The target is a bacterial BrnT family toxin.

Target sequence: MRFEWDERKRLRNIDKHGLDFRDVFMLFEAPHVIVPSRHSGPEPRSLAIGAIEGRIVTTVFTRRGANRRIISLRSARDDERRHYLQLLS

Starting nanobody (both chains numbered sequentially): QVQLQESGGGLVQAGGSLRVSCAASGRTLSTHGIAWFRQAPGKEREFLAAMMRKDKELYGDSVRGRFTISRDYAKNSVDLQLDGLRPEDTAVYYCAAVSLYARRISTDLVLYWGQGTQVTVSS

Predicted complex (target, then binder):
């Protein structure tokens, strides 16, 4: 599984959320939940909820062939956190 | 009555890929979640991944980013793409039907099992 992103978005995401897209592989290599995102854009988006270094996080991404393009990485919201904790119970 | 049929297993060299498919009878994919498990010799069945309602995907610890679940509406199947295969992935791979609203996936919550398909990874 390979990842791609806009480098300027990666830097803004660090500034805004304290989370680096370069660490997103940790989420996908551990237990996680994927749900479709309701976006009206031309490219469907998905949410992946998992953990990075003990934090429960959500990444917004699109599928690009074998690649996943990372759009944002943030702390999980309460409903998203619930999905993740239910998977582990 | 629910019937699940696995296919796509076989012999593959390490580093290779396989796609295993779970064909389901009737309306099973609309009324049940579909999970993939595997069982290596002498080990317990372990959860890999599940396809739930509204295309929610669940991934377990053993997958390690190497397996991807998908739904094929044309074939009425739930498939598991197995990439980067290693000898320790050698197992019987089982399809399972679970409650569409299951919050966790474990063997004691499986409603129906498929017959299994053998995946053998040689070095």
């Amino acid at each position: 599984m390979r990842f791609e992103w806009d480098e300027r978005k990666r830097l803004r995401n660090i500034d805004k959320h304290g989370l680096d897209f370069r660490d997103v592989f940790m989420l996908f290599e551990a237990p996680h939940v994927i749900v479709p995102s309701r976006h009206s854009g031309p490219e469907p988006r998905s949410l992946a909820i998992g953990a990075i270094e003990g934090r429960i996080v959500t990444t917004v991404f699109t599928r690009r062939g074998a690649n996943r393009r990372i759009i944002s990485l943030r702390s999980a919201r309460d409903d998203e956190r619930r999905h993740y904790l239910q998977l582990l119970s | 009555q629910v019937q699940l049929q696995e296919s796509g297993g076989g012999l593959v060299q390490a580093g290779g890929s396989l796609r295993v498919s779970c064909a389901a009878s009737g309306r099973t994919l609309s009324t049940h979640g579909i999970a993939w498990f595997r069982q290596a010799p002498g080990k317990e069945r372990e959860f890999l991944a599940a396809m739930m309602r509204k295309d929610k995907e669940l991934y377990g610890d053993s997958v390690r980013g190497r397996f991807t679940i998908s739904r094929d509406y044309a074939k009425n199947s739930v498939d598991l793409q197995l990439d980067g295969l290693r000898p320790e992935d050698t197992a019987v791979y089982y399809c399972a039907a679970v409650s569409l609203y299951a919050r966790r996936i474990s063997t004691d919550l499986v409603l129906y099992w498929g017959q299994g398909t053998q995946v053998t990874v040689s070095s």

All structures and binding changes here came from a computational model's assessment of predicted interfaces, not from experiments.

Step 1 combined D55→V and E57→I in the binder's CDR2. The variant was predicted to be far less able to bind than the starting design, which served as the first reference. D55 had rested against target P36. E57 had paired backbone to backbone with target I34, packed against it and formed a salt bridge to target R63. No reliable binding mode emerged for the variant. Isoleucine cannot make that salt bridge, a plausible cost, but the substitutions were not tested separately.

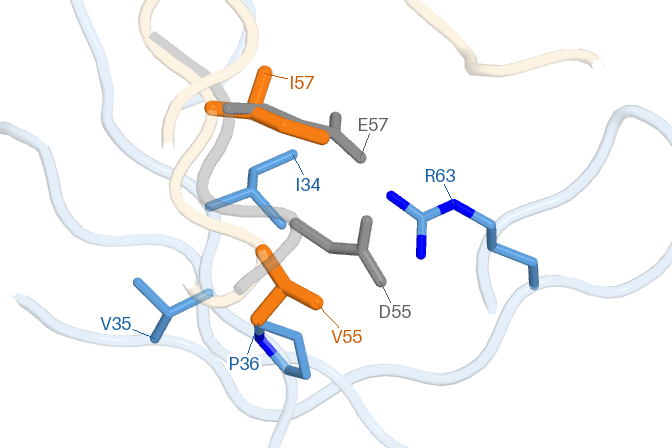
D55→V and E57→I overlaid on the earlier pose near target I34, V35, P36 and R63, with old side chains gray, new ones orange and target residues blue. These views use one predicted model apiece and draw its polar contacts as dashes; the description keeps to bonds found in a majority of the models.

Step 2 was L58→M in CDR2, and its predicted affinity was much lower than the reference's. L58 had nestled against target V33, on a strand, and L87, on a helix. The methionine variant could not be placed with confidence. Methionine is also hydrophobic, but it is unbranched and more flexible, so leucine's shape may have mattered here.

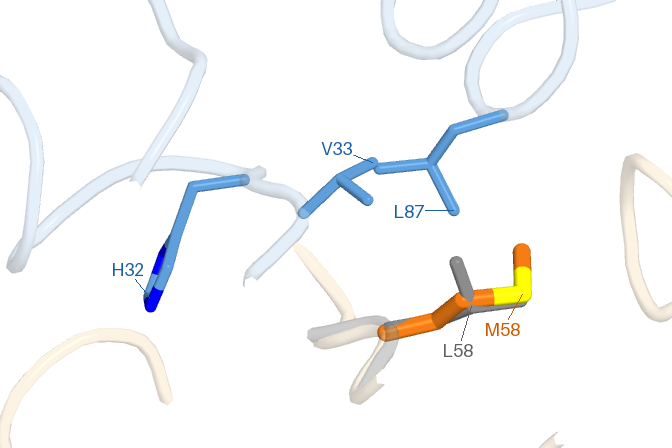
L58→M overlaid on the earlier pose, beside target H32, V33 and L87.

Step 3 introduced Y59→T in CDR2, which sharply lowered predicted affinity. Y59 had hydrogen-bonded backbone to backbone with target H32 and packed against H32 and I34. The threonine variant had no dependable pose. Threonine could in principle keep the backbone bond, but it probably covered too little of the surface under the ring.

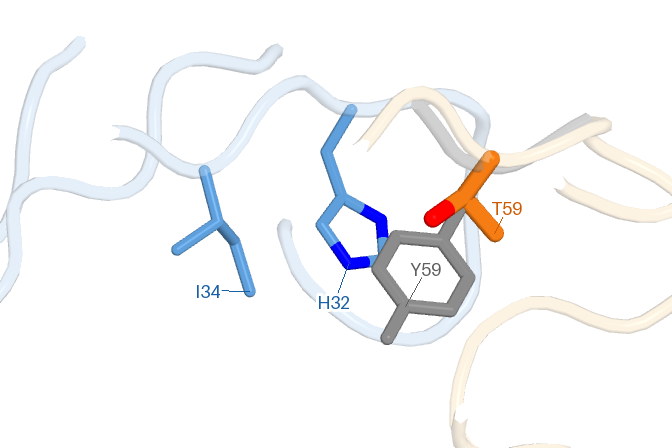
Y59→T overlaid on the earlier pose, beside target H32 and I34.

Step 4, R104→S in CDR3, was flagged by the model as probably much looser than the reference. R104 had only grazed target Q86, L87 and S89, yet the variant found no convincing position on the target. Such light contacts did not explain so large a loss.

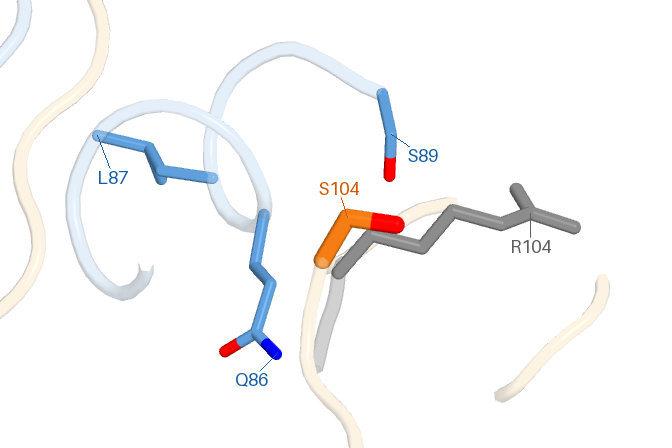
R104→S overlaid on the earlier pose, beside target Q86, L87 and S89.

Step 5 tried R103→Y in CDR3, which was expected to leave the binder far less able to bind. R103 had packed against Q86 on the target helix, whereas the tyrosine variant's placement was uncertain. A rigid, neutral ring may have been a poor stand-in for a flexible, charged side chain.

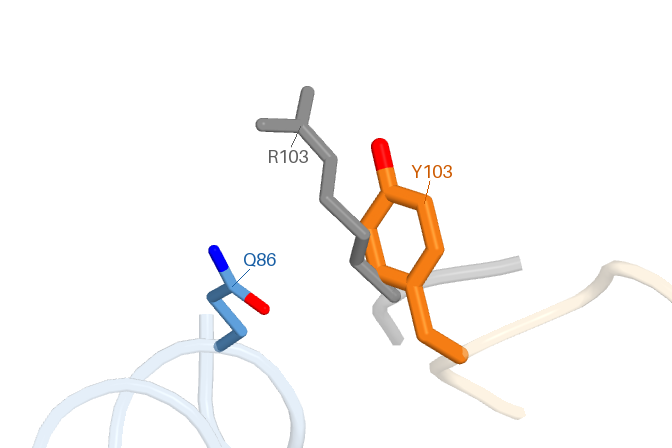
R103→Y beside target Q86.

Step 6 paired K54→P with E57→R in CDR2, and computed affinity fell far below the reference's. K54 had merely brushed target P36, while E57 had held the salt bridge to target R63. No trustworthy complex was obtained. Arginine would face a like charge, and proline could have distorted the loop, so either might have been responsible.

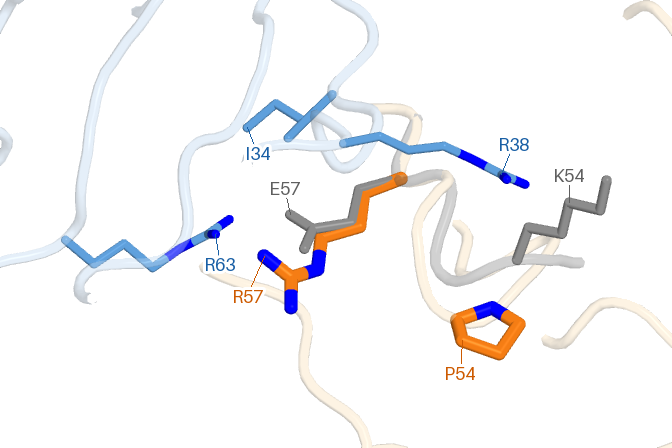
K54→P and E57→R overlaid on the earlier pose, with target I34, R38 and R63.

In step 7, introducing K56→R into CDR2 greatly reduced predicted affinity. K56 had lain against target V33, V35 and H83 and hydrogen-bonded to H83. The arginine variant was not docked convincingly. The charge was unchanged, so the broader guanidinium tip may have suited this partly hydrophobic spot less well.

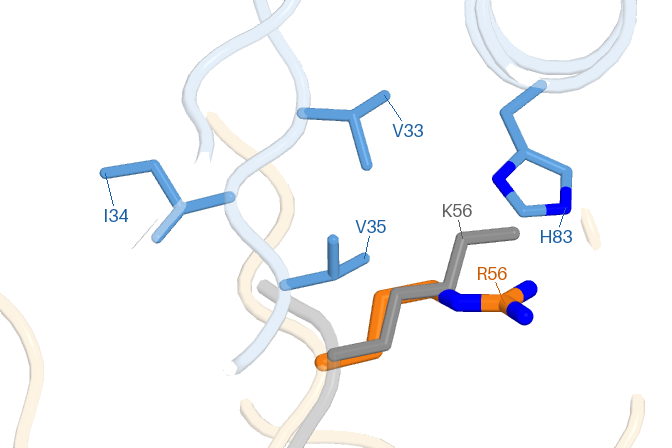
K56→R beside target V33, I34, V35 and H83.

Step 8, E57→W, came out of the model as probably far looser. The variant had no reliable pose to compare with glutamate's contacts to target I34 and R63. Tryptophan offered plenty of packing surface, but that apparently could not replace a negative charge reaching R63.

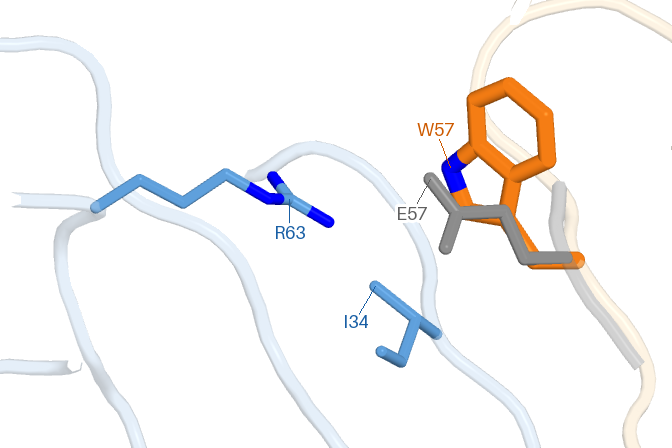
E57→W overlaid on the earlier pose, beside target I34 and R63.

Step 9 combined T31→S in CDR1 with K54→N in CDR2, and the variant was predicted to be better able to bind. Binder position 31 had no consistent target contact before or after, and N54 skimmed target P36 just as lysine had. The contacts did not explain the gain, and neither substitution could be credited alone. Both were carried forward in the new reference.

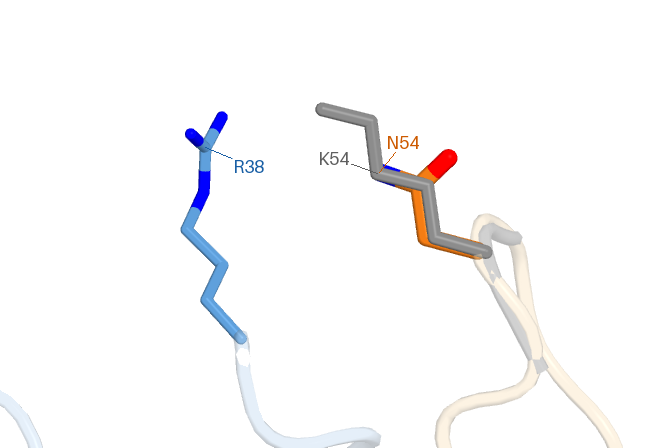
K54→N with target R38.

Step 10 repeated R103→Y on this reference, and predicted affinity was again much lower. This time there was a pose to inspect. Y103 packed against target Q86 as arginine had, and binder R104 gained packing on target S89 and a hydrogen bond to its backbone. The loss was not evident from these contacts, a reminder that added contacts need not improve a design.

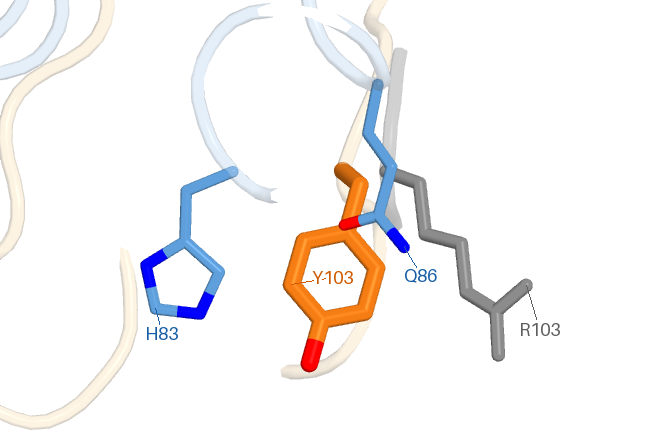
R103→Y beside target H83 and Q86.

Step 11 introduced E57→D and Y59→Q together, which cut predicted affinity severely. The reference's contacts with target H32, I34 and R63 gave way to an uncertain pose. Aspartate kept the charge but may have been too short to reach R63, while glutamine removed the ring lying on H32 and I34. Their effects could not be separated.

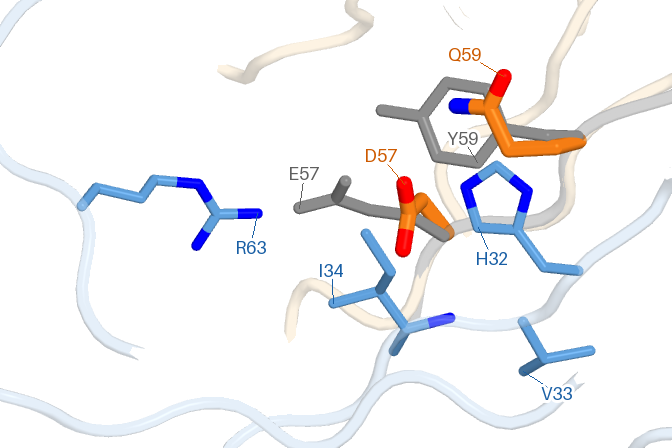
E57→D and Y59→Q overlaid on the earlier pose, with target H32, V33, I34 and R63.

Step 12, E57→Y, was modelled as probably much looser than the reference. Where glutamate had engaged target I34 and R63, tyrosine yielded no settled arrangement. Its hydroxyl can hydrogen-bond, but as with tryptophan, the missing charge was a likely problem.

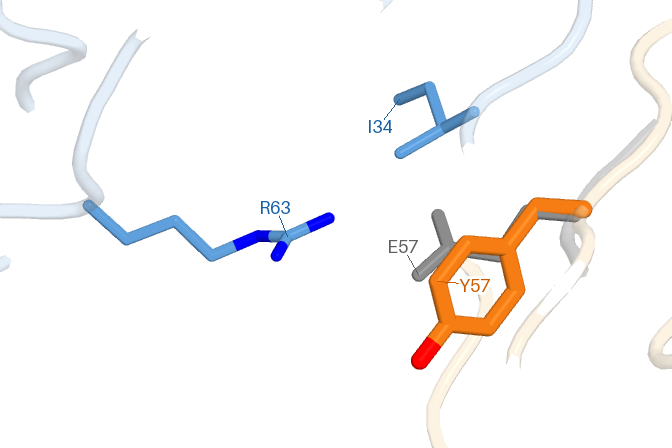
E57→Y overlaid on the earlier pose, beside target I34 and R63.

Step 13 combined L58→I and R103→T, and the variant was expected to be less able to bind. I58 kept the packing on target L87 but lost that on V33, while T103 still lay against target Q86. Isoleucine branches closer to the backbone than leucine, which may have cost it the V33 contact, though threonine could also have contributed to the decline.

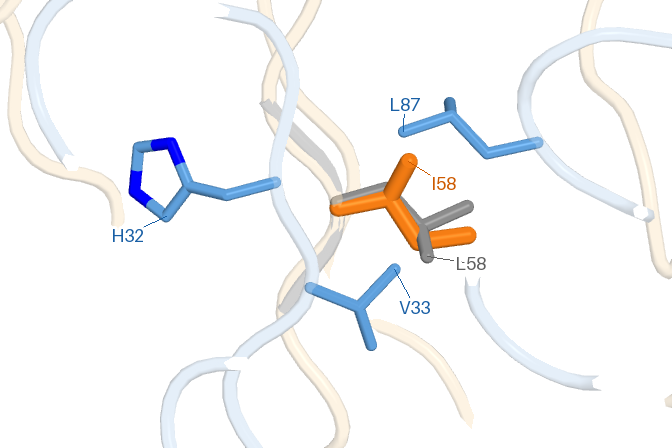
L58→I beside target H32, V33 and L87.

Step 14 was Y101→R in CDR3, and its predicted affinity was higher than the reference's. Neither side chain touched the target consistently, so any benefit was presumably indirect, perhaps through loop shape or overall charge. R101 joined S31 and N54 in the new reference.

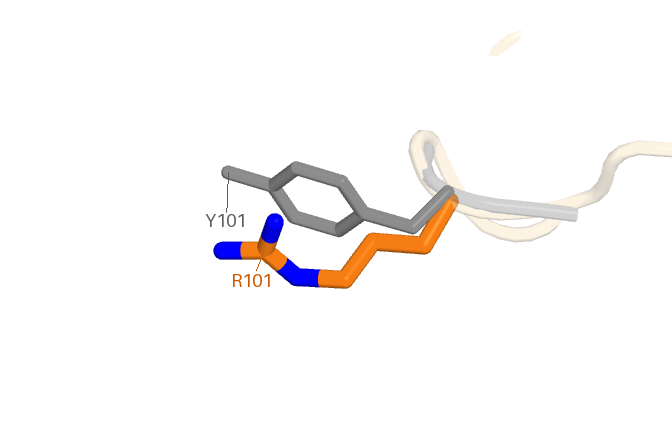
Y101→R, with no target residue close enough to be drawn.

In step 15, introducing E57→L with R103→Y lowered predicted affinity drastically. In this reference E57 still engaged target I34 and R63, while R103 only lightly touched target Q86 and L87. The variant could not be positioned reliably. Leucine removed the salt bridge, but Y103 had already fared badly alone, so the cause was ambiguous.

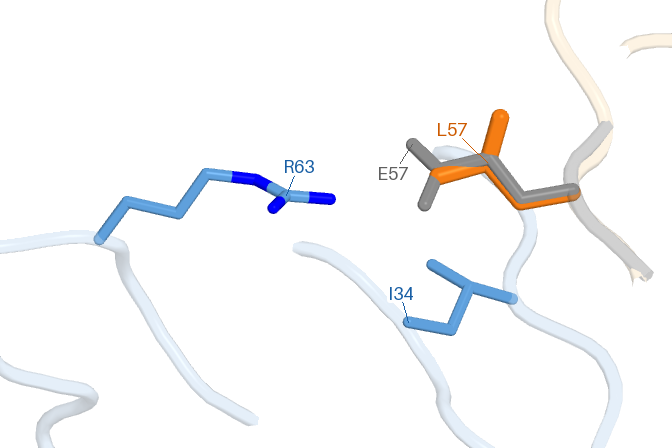
E57→L overlaid on the earlier pose, beside target I34 and R63.

Step 16 paired K56→R with R103→Y, and the model flagged it as probably looser. R56 packed on target V33 and V35, as K56 did in this reference, and Y103 settled against target H83 and Q86. The drop was smaller than either substitution had caused alone on earlier references, and the contacts did not account for it.

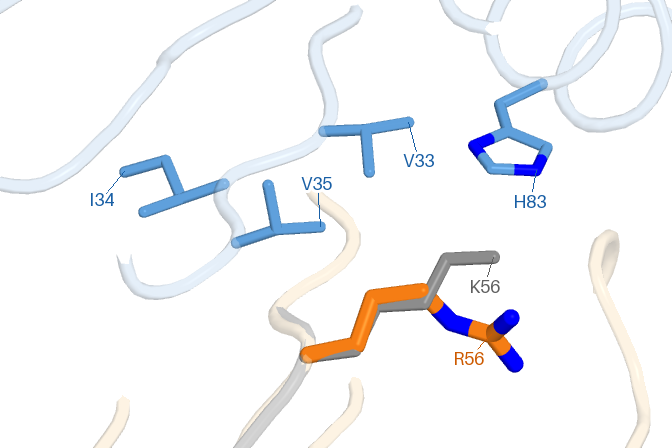
K56→R beside target V33, I34, V35 and H83.

Step 17 combined L58→I and Y59→L, which was predicted to leave the binder far less able to bind. L59 kept the backbone bond to target H32 and the packing on H32 and I34. I58, however, lost target V33 and only brushed H32 and L87. A backbone hydrogen bond that the reference made between binder framework residue G65 and target F28 also disappeared. The binder may have sat less snugly along the strand, through either substitution or both.

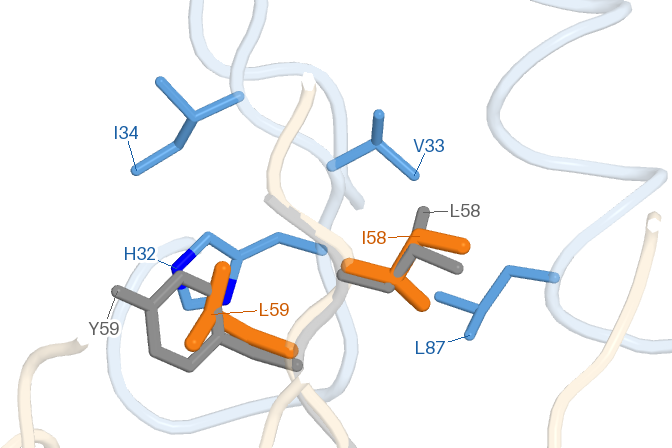
L58→I and Y59→L beside target H32, V33, I34 and L87.

Step 18 was L58→R, with a computed affinity far below the reference's. R58 packed on target L87 and hydrogen-bonded to the backbone of target Q86, but its contact with V33 was gone, as was the bond between binder G65 and target F28. The new polar contact apparently did not make up for losing leucine's fit against V33.

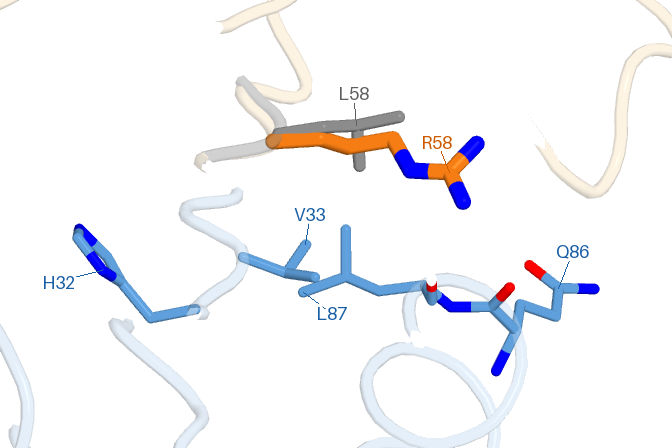
L58→R beside target H32, V33, Q86 and L87.

Step 19 introduced K56→I in CDR2 and S99→D in CDR3, which raised predicted affinity. K56 had packed on target V33 and V35, whereas I56 packed on V35 and H83. Binder position 99 had no consistent target contact in either form. Meanwhile, binder R103 gained packing on target H83 and a backbone-to-backbone hydrogen bond with target L87. A compact hydrophobic side chain may have suited position 56, or D99 may have reshaped CDR3. Neither was tested alone, and both were kept.

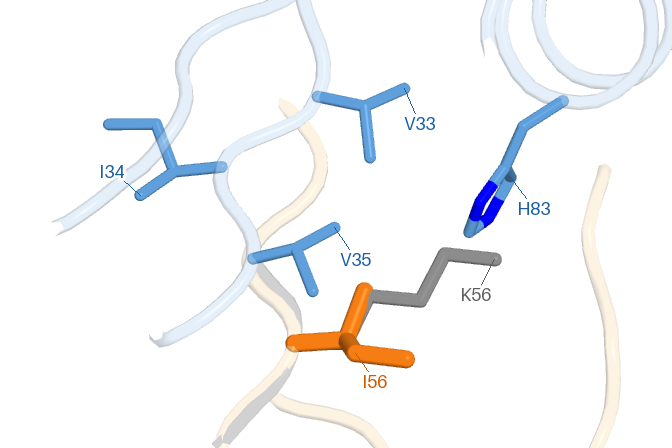
K56→I beside target V33, I34, V35 and H83.

That made the step 19 variant the best design overall. It carried T31→S, K54→N, K56→I, S99→D and Y101→R, had a confidently modelled interface, and was predicted to bind far better than the start.

Final sequence: QVQLQESGGGLVQAGGSLRVSCAASGRTLSSHGIAWFRQAPGKEREFLAAMMRNDIELYGDSVRGRFTISRDYAKNSVDLQLDGLRPEDTAVYYCAAVDLRARRISTDLVLYWGQGTQVTVSS

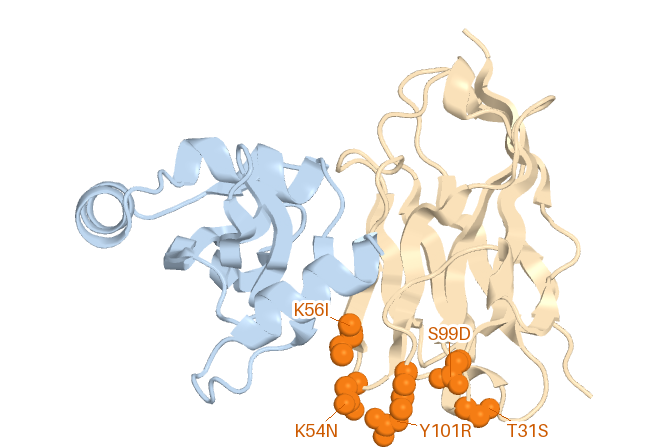
The whole final complex, with the target pale blue, the binder pale orange and side chains that differ from the start as orange spheres.

For this target, the predictions favored a CDR2 that paired with the strand from H32 to P36, through backbone bonds from binder E57 to target I34 and from binder Y59 to target H32. Position 57 favored glutamate, which has the charge and reach to meet target R63. Position 58 favored leucine against target V33, and position 59 tyrosine over target H32 and I34. At position 56, isoleucine against target V35 and H83 was part of the best design, though its own contribution was not isolated.

Around that core, the predictions favored keeping both CDR3 arginines. Binder R103 ended up packed on target H83 and Q86, hydrogen-bonded to Q86 and paired with the backbone of L87, while binder R104 lay against target S89. The framework helped too, with binder D61 on target P31 and binder G65 bonded to target F28.

The predictions argued against arginine at 56, tyrosine at 103 and serine at 104. Every variant that altered binder positions 57 to 59 also did worse, even with seemingly conservative substitutions. Each predicted gain left those residues intact and included a substitution with little or no target contact, so the margins of this interface looked like the more promising place to explore.